# Changing a nanobody against a Streptomyces cyclase

The target is a cyclase from Streptomyces, or possibly one domain of it. The site spans helices near both ends of its chain, a strand residue and neighbouring loops, including a glycine-rich tail.

Target sequence: MTRFELETRIAAPVPLVFGLSLDVDAHTASMARSGERAVAGVTSGTMALGDTVTWRARHFGVVWRMTSRITAYDHPTHFVDEQTAGPFHHWWHAHHFTPDGHGGTLMRDEITFQAPLGPLGRLAERAALDRYMPHLMRERNAHLRAVAEREAGGAPGGGVGGG

The binder is a nanobody (VHH), starting from this sequence: QVQLVESGGGMVQPGGSLRLSCAASGFTFSKRMMSWVRRAPGKGPEWVSTIYPGSGDTSYADSVKGRFTISRDNAKNTLYLQMNSLKPEDTALYYCTALVLDTSSGIPPVLTYWGQGTQVTVSS

The two are predicted to dock like this:
């Protein structure tokens, strides 16, 4: 059982960051390097309590499928997604959003996961996952931060100047 | 492709009311989170309100809570902002915004789109 936490300061209002974190399209964009796509369940738009999404992605040269469900939802401060089918023995991800006191958001991610038992759970492979998963989540969070801050701080007519 | 057209702005006395509309096209409106943002003279953009698709949950900036109501009509692809008990500090150019997946670009394709804005002026 591996547990890690990430903390990200985002110069955008809590409800915006919360909504973007539940947006399937924003997640797809944040994970473009792995070719991650939603292939079943809620495949576009914003997820709500009880919704599922099935992700298909390539990591380490292998195609992976993972189905997640929103198992807790407390708008706009907290939600949880958990694996219901996929490569992990266990996956649990809590998202927390609090005001930073300056109009922005302190986003905290709390992740607990367990690699599969058997050959895929060998010590060297577990150690690689323990470093890879926080890296992957930091990349996702950096992209989400960039999108949120662009929307919140963007000039009126931001779409006019850039399309 | 994506268009957002705000309307319903105008001049009103303090305590008055206005209803803003935003006509949307070029994307699946019912699946998108929509927001209102305003820019007062000489100031940067200020988030006002957001409405979520599906759940219909709404959020408001503290400065407008209890006075403004965001709503949407998915059949008409239209976002609304009902503004009551208007104050001079609500004077601003009001924009609707959407975060939309733009599959035509081929690079992280999520873009924020803004309308042209509609002016709200609250003065005696």

All structures and outcomes here are computed predictions, and none has been measured in an experiment. Each design is built on the best one so far, called the reference, and compared with it. Changes are always in the binder, and numbering runs sequentially along each chain, with no antibody scheme.

## R32Q/Y113F

Does R32Q/Y113F reduce the binder's predicted affinity for the target? Yes, it seems to decrease, and the start remains the reference.

In CDR1, R32 lies against target D25 and forms a salt bridge with it, while Y113 in CDR3 has no lasting contact. The variant cannot be placed reliably on the target. Losing the positive charge is a plausible cause, though the two changes are not tested separately.

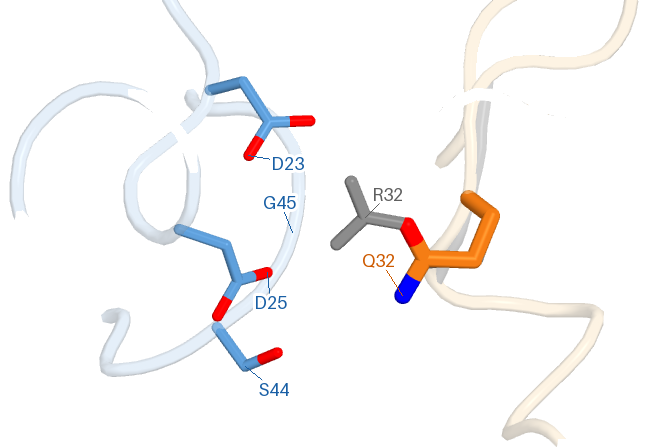
R32Q overlaid on the reference pose near target D23 and D25, with the old side chain gray, the new one orange and target residues blue. Dashes in these pictures mark polar contacts in a single prediction; the description keeps to bonds found in a majority of the models.

## V110L

Would one anticipate V110L to bind less well than the reference? No, better binding is predicted, and the change is kept.

Valine at this CDR3 position touches target A29. Leucine instead rests against target D25 and A26, and its backbone hydrogen-bonds to target R150. The longer side chain may seat the loop better along the helix.

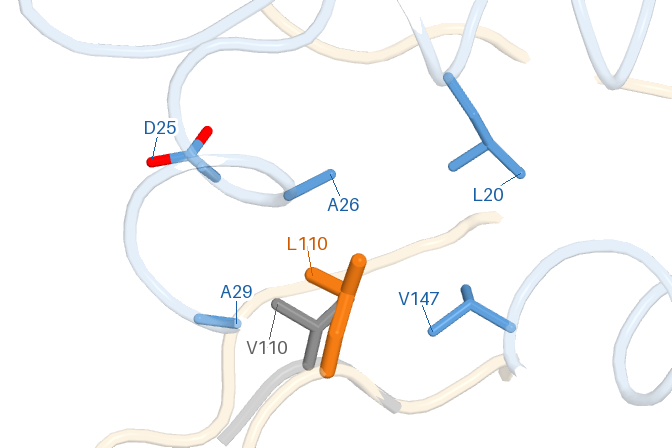
V110L with target L20, D25, A26, A29 and V147.

## T112S

Tighter or looser binding after T112S? Much tighter, by prediction, so this design becomes the reference.

T112 in CDR3 leans on target E151. Serine keeps that contact and adds a hydrogen bond to it, perhaps because losing the methyl group frees the hydroxyl to face the carboxylate. Elsewhere, binder M33 gains contact with target L16 and L20, while binder W47 loses its contact with L16.

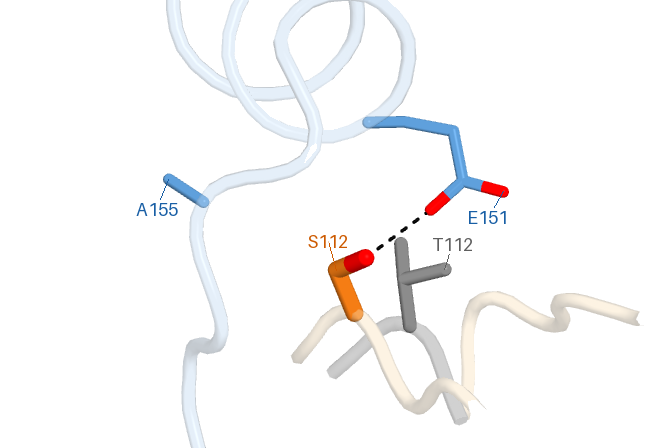
T112S with target E151 and A155.

## S59V

True or false: S59V makes the nanobody a weaker binder? True, it is predicted to be far weaker, and serine stays.

S59 in CDR2 sits against target P15 and hydrogen-bonds to target H75. With valine, no dependable pose emerges. Valine has no hydroxyl to make that bond, and its branched shape may also crowd the spot.

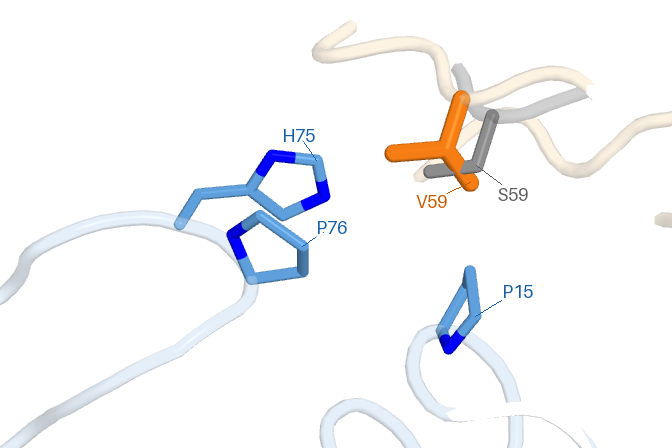
S59V with target P15, H75 and P76.

## L99R/Y113L

Does L99R/Y113L bind more tightly or more loosely than the reference? More loosely in the model, so neither CDR3 change is kept.

L99 contacts target L20, V147 and E151. Arginine gives up V147 but adds a salt bridge to E151 and a hydrogen bond to the backbone of target L16. At binder position 113, a faint contact with target G159 disappears.

Meanwhile, binder T97 and S112 lose their hydrogen bonds to E151, and binder M33 loses target L20, although binder W47 regains L16. Arginine may be displacing the glutamate's existing partners, but its effect cannot be separated from that of Y113L.

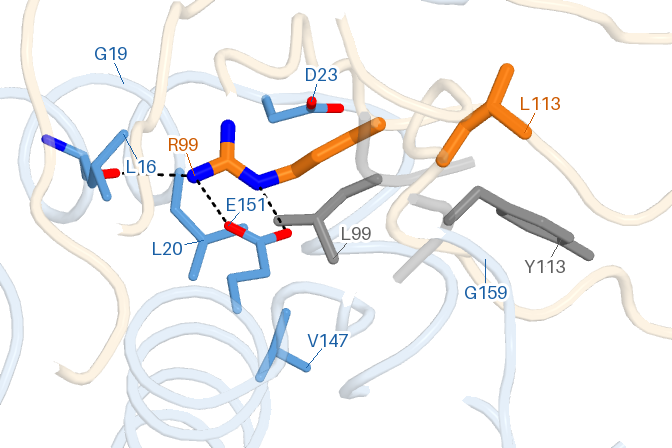
L99R/Y113L with target L16, L20, V147, E151 and G159.

## Y52W

Up, down or flat: binding after Y52W? Predicted binding is sharply down, and the reference stands.

Y52 in CDR2 lies against target F18, G19 and H75 and hydrogen-bonds to the backbone of target P15 and G19. The tryptophan variant has no trustworthy placement. Its double ring is probably too bulky this close to the helix.

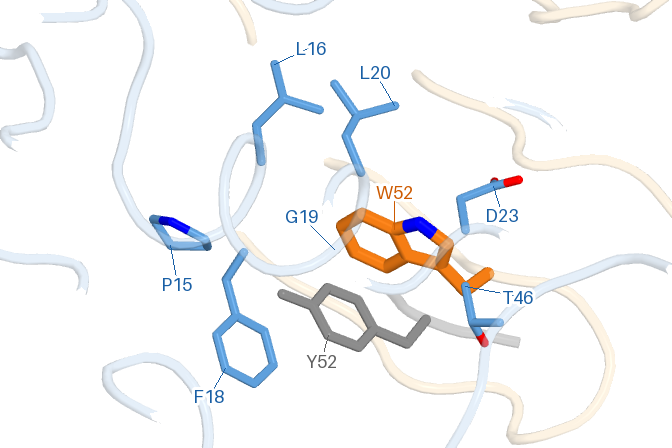
Y52W with target P15, F18, G19 and their neighbours.

## D57G

Does D57G reduce affinity for the target? Yes, computed affinity falls a long way, and the change is dropped.

D57 in CDR2 hydrogen-bonds to target Y73 and rests on target H75. Glycine holds neither contact, and binder Y52 also loses its bond to the backbone of target G19. This suggests that the aspartate both grips the target and steadies its own loop.

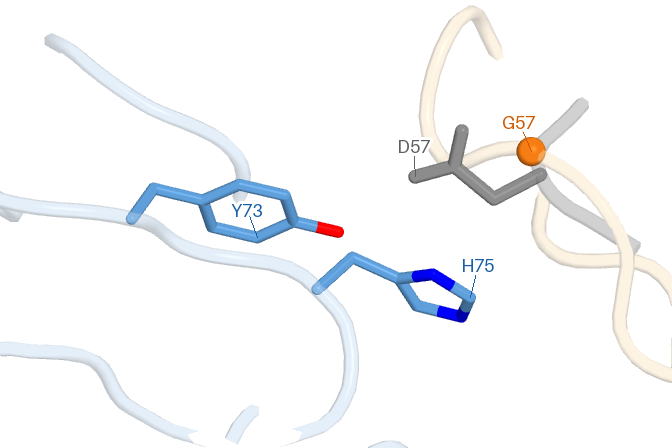
D57G with target Y73 and H75.

## M33A/L101T

Would one expect M33A/L101T to bind less well than the reference? Yes, much weaker binding is expected, and both changes are discarded.

M33 in CDR1 covers target L16, G19 and L20, while L101 in CDR3 meets target D25. The variant's position on the target is uncertain. Both changes remove nonpolar surface, and either or both could be responsible.

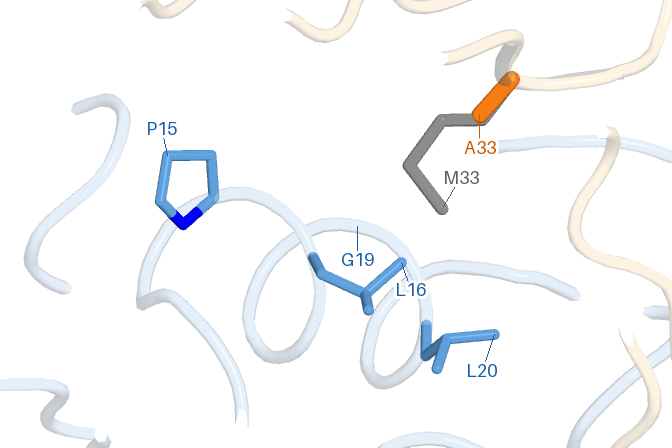
M33A overlaid on the reference pose, with target P15, L16, G19 and L20.

## Y52L

Tighter or looser after Y52L? Tighter in the model, making this the new reference.

Leucine retains only the contact with target F18, giving up tyrosine's hydrogen bonds to the target backbone and its packing against G19 and H75. The contacts alone do not explain the gain. Taken with Y52W, the result suggests that a smaller hydrophobic side chain fits more comfortably here.

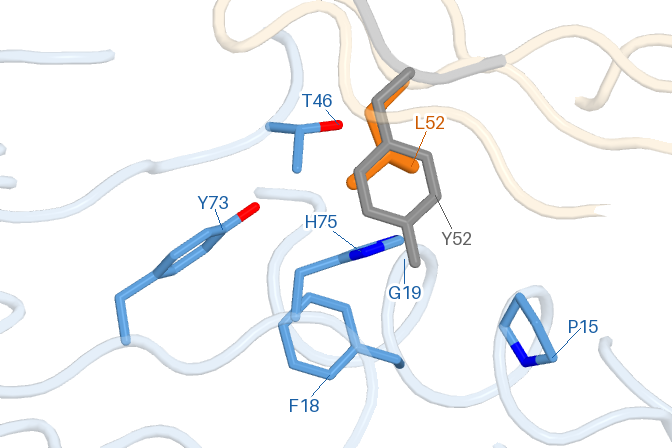
Y52L with target P15, F18, G19 and H75.

## R32K/P109V

True or false: R32K/P109V weakens binding? False, the binder is predicted to become stronger, and both changes carry forward.

In the reference, R32 forms salt bridges with target D23 and D25. Lysine preserves both, though it no longer packs against D25. In CDR3, P109 has no stable contact, and valine only grazes target A29.

Nearby, binder K31 gains a backbone-to-backbone hydrogen bond with target T46, and binder L101 and P108 reach target T28, while binder L110 loses its bond to target R150. The benefit may come from the loops resettling, and neither change can be credited alone.

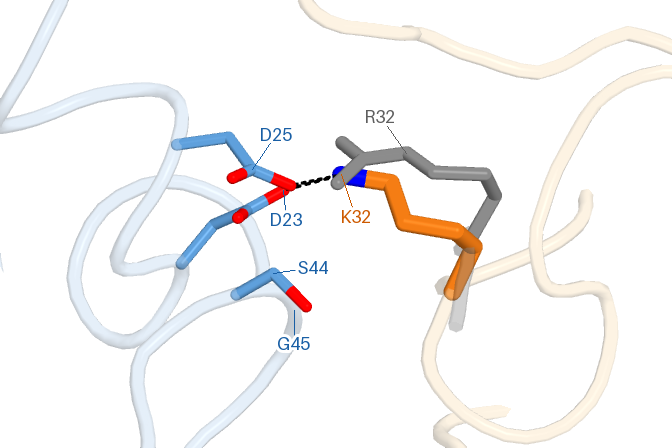
R32K with target D23, D25, S44 and G45.

## V109T

Does the V109T variant hold the target more tightly or more loosely? Neither, it is predicted to bind about as well, so valine stays.

Threonine has nearly the shape of valine and likewise just brushes target A29. With so little contact, exchanging a methyl for a hydroxyl appears to matter little.

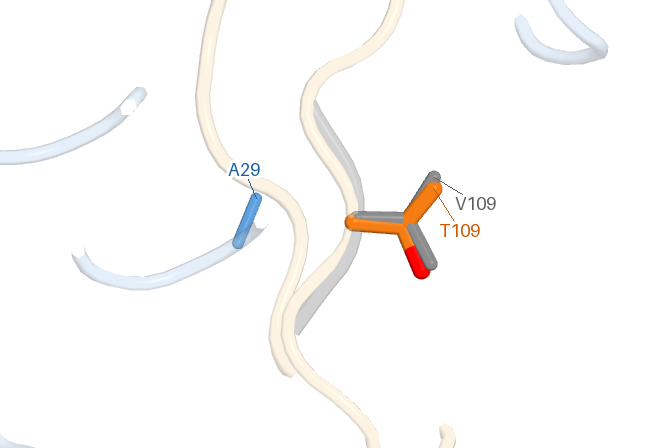
V109T with target A29.

## S112D

Up, down or flat: binding after S112D? Far down, by prediction, and serine is retained.

S112 hydrogen-bonds to target E151, and its backbone pairs with that of target G158. Aspartate keeps no consistent contact, and the binder shifts to a different pose. Repulsion is the likely reason, since a negative charge replaces a hydrogen-bond donor beside a glutamate.

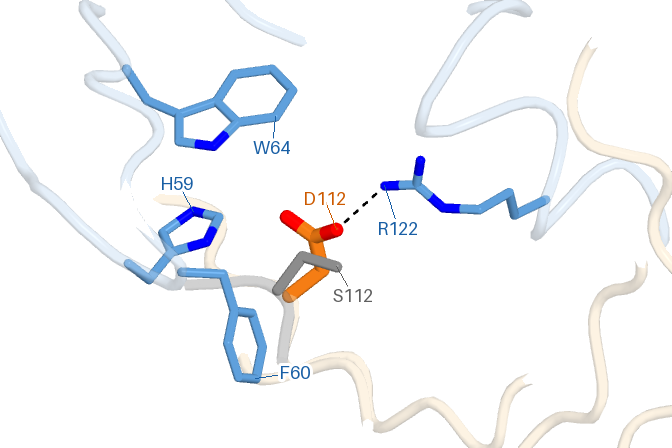
S112D, with the reference binder overlaid on the variant's pose, and target H59, F60, W64 and R122.

## K32H

Does K32H lower the binder's affinity? Yes, modelled affinity drops steeply, so lysine remains.

The salt bridges from K32 to target D23 and D25 vanish, leaving histidine in marginal contact with D25. Histidine is shorter and mostly uncharged at neutral pH. As with the design containing R32Q, the result points to a need for positive charge here.

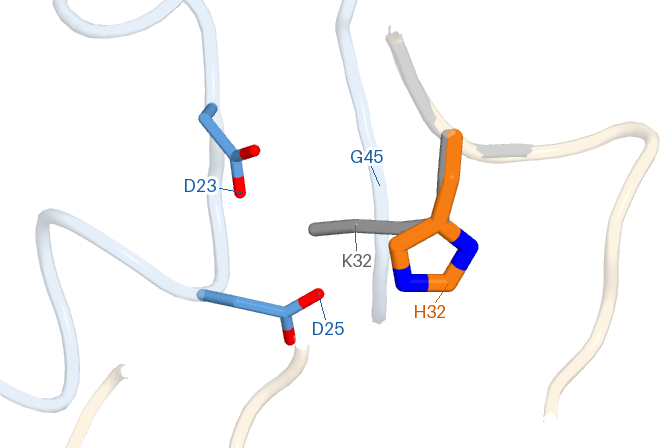
K32H with target D23, D25 and G45.

## P53G

Would one anticipate weaker binding from P53G? No, comparable binding is predicted, and the reference is unchanged.

P53 in CDR2 rests on target T46, whereas glycine hydrogen-bonds to it through the backbone. Binder G54 adds another backbone bond to T46, and binder S55 gains packing against target Y73. These gains may offset the loss of proline's packing and rigidity.

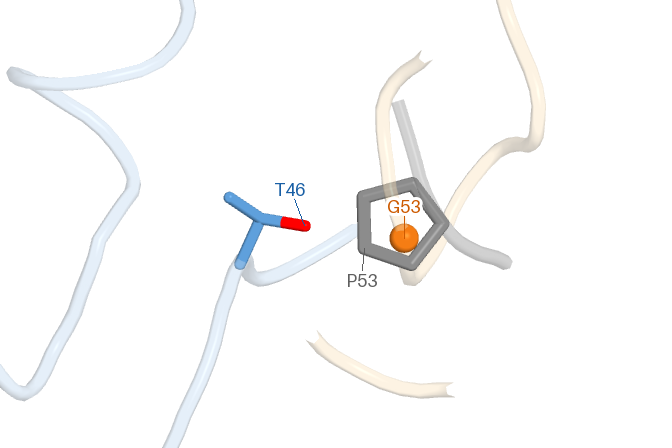
P53G with target T46.

## D57S

Tighter or looser binding after D57S? Far looser in the model, so aspartate stays.

The reference uses D57 to engage target Y73 and H75, but the serine variant yields no convincing pose. Serine can form hydrogen bonds, yet like glycine it fares poorly. Aspartate's reach, its charge or both therefore seem to matter.

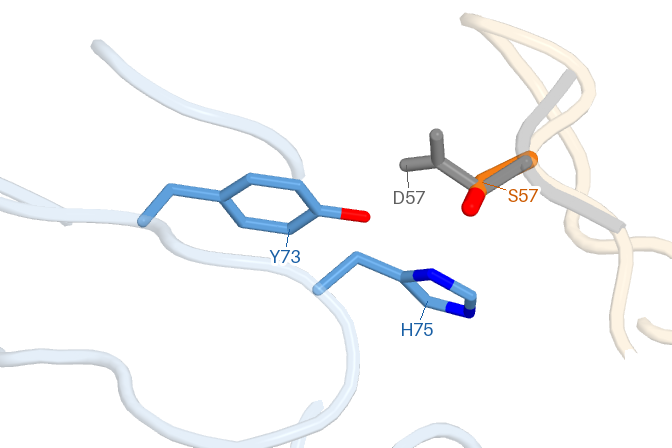
D57S overlaid on the reference pose, with target Y73 and H75.

## L101Y

True or false: L101Y makes a weaker binder? True, according to the prediction, and leucine is kept.

L101 lies along target D25 and T28. Tyrosine keeps both contacts and extends to target A29, so lost contacts do not account for the decline. The rigid ring may simply fit this helix less well.

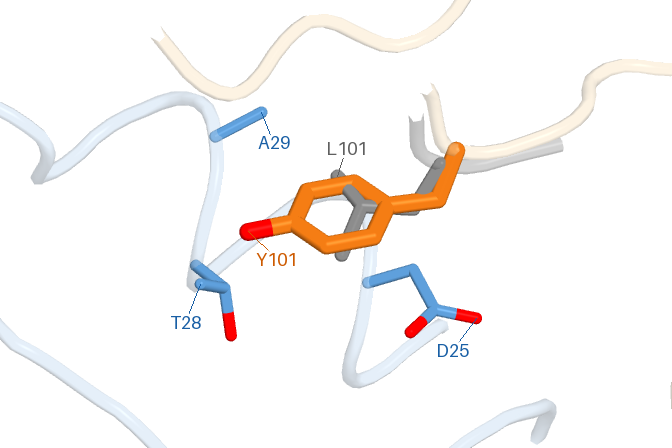
L101Y with target D25, T28 and A29.

## S55N

Does S55N bind more tightly or more loosely than the reference? Neither, computed binding is about the same, and the change is not adopted.

S55 in CDR2 hydrogen-bonds to target Y73, which asparagine only skims. That bond appears dispensable, perhaps because binder D57 also engages Y73.

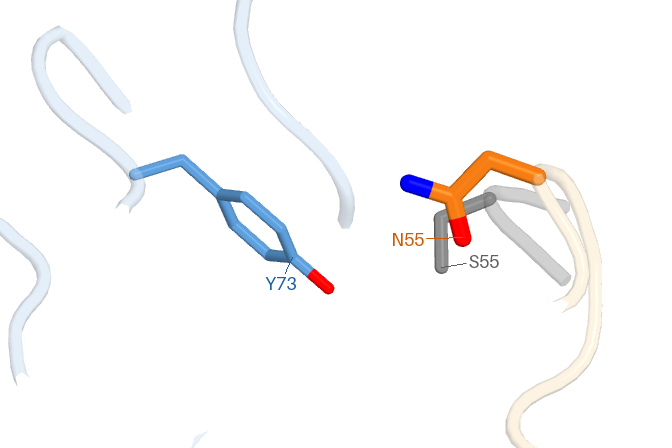
S55N with target Y73.

## V109L

Up, down or flat: binding after V109L? Predicted binding is flat, and the reference holds.

Despite its extra carbon, leucine makes the same glancing contact with target A29 as valine. Together with V109T, this suggests a tolerant position at the edge of the interface.

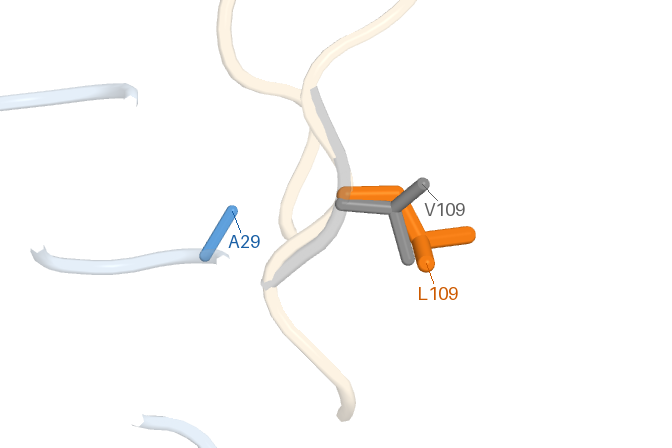
V109L with target A29.

## R32K/Y52L/P109V/V110L/T112S

The best design overall carries R32K/Y52L/P109V/V110L/T112S. It is predicted to bind far better than the start, and its interface is modelled with confidence.

Final sequence: QVQLVESGGGMVQPGGSLRLSCAASGFTFSKKMMSWVRRAPGKGPEWVSTILPGSGDTSYADSVKGRFTISRDNAKNTLYLQMNSLKPEDTALYYCTALVLDTSSGIPVLLSYWGQGTQVTVSS

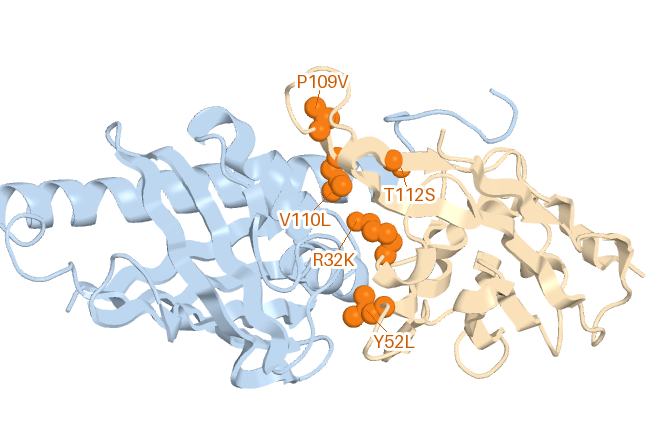
The final complex, with the target pale blue, the binder pale orange and side chains that differ from the start as orange spheres.

What does this target want from a binder? At its acidic residues, the predictions favor a long, positive side chain at binder position 32, facing target D23 and D25, and a small hydroxyl donor, serine, at 112, facing target E151. In CDR2 they favor D57 and S59 as hydrogen-bond partners for target Y73 and H75.

Along the helices, they favor flexible, nonpolar side chains: leucine at binder position 52 against target F18, and at 101 and 110 around target D25. Binder M33 and L99 cover target L20 and its surroundings and look worth keeping, although each is changed only alongside another residue. Binder positions 53, 55 and 109 tolerate the alternatives tried.

The predictions disfavor a neutral residue at binder position 32, an acid at 112, a shorter side chain at 57, valine at 59, and aromatic bulk at 52 or 101. Extra contacts do not by themselves improve predicted binding, and a side chain's size and charge appear to be the better guide.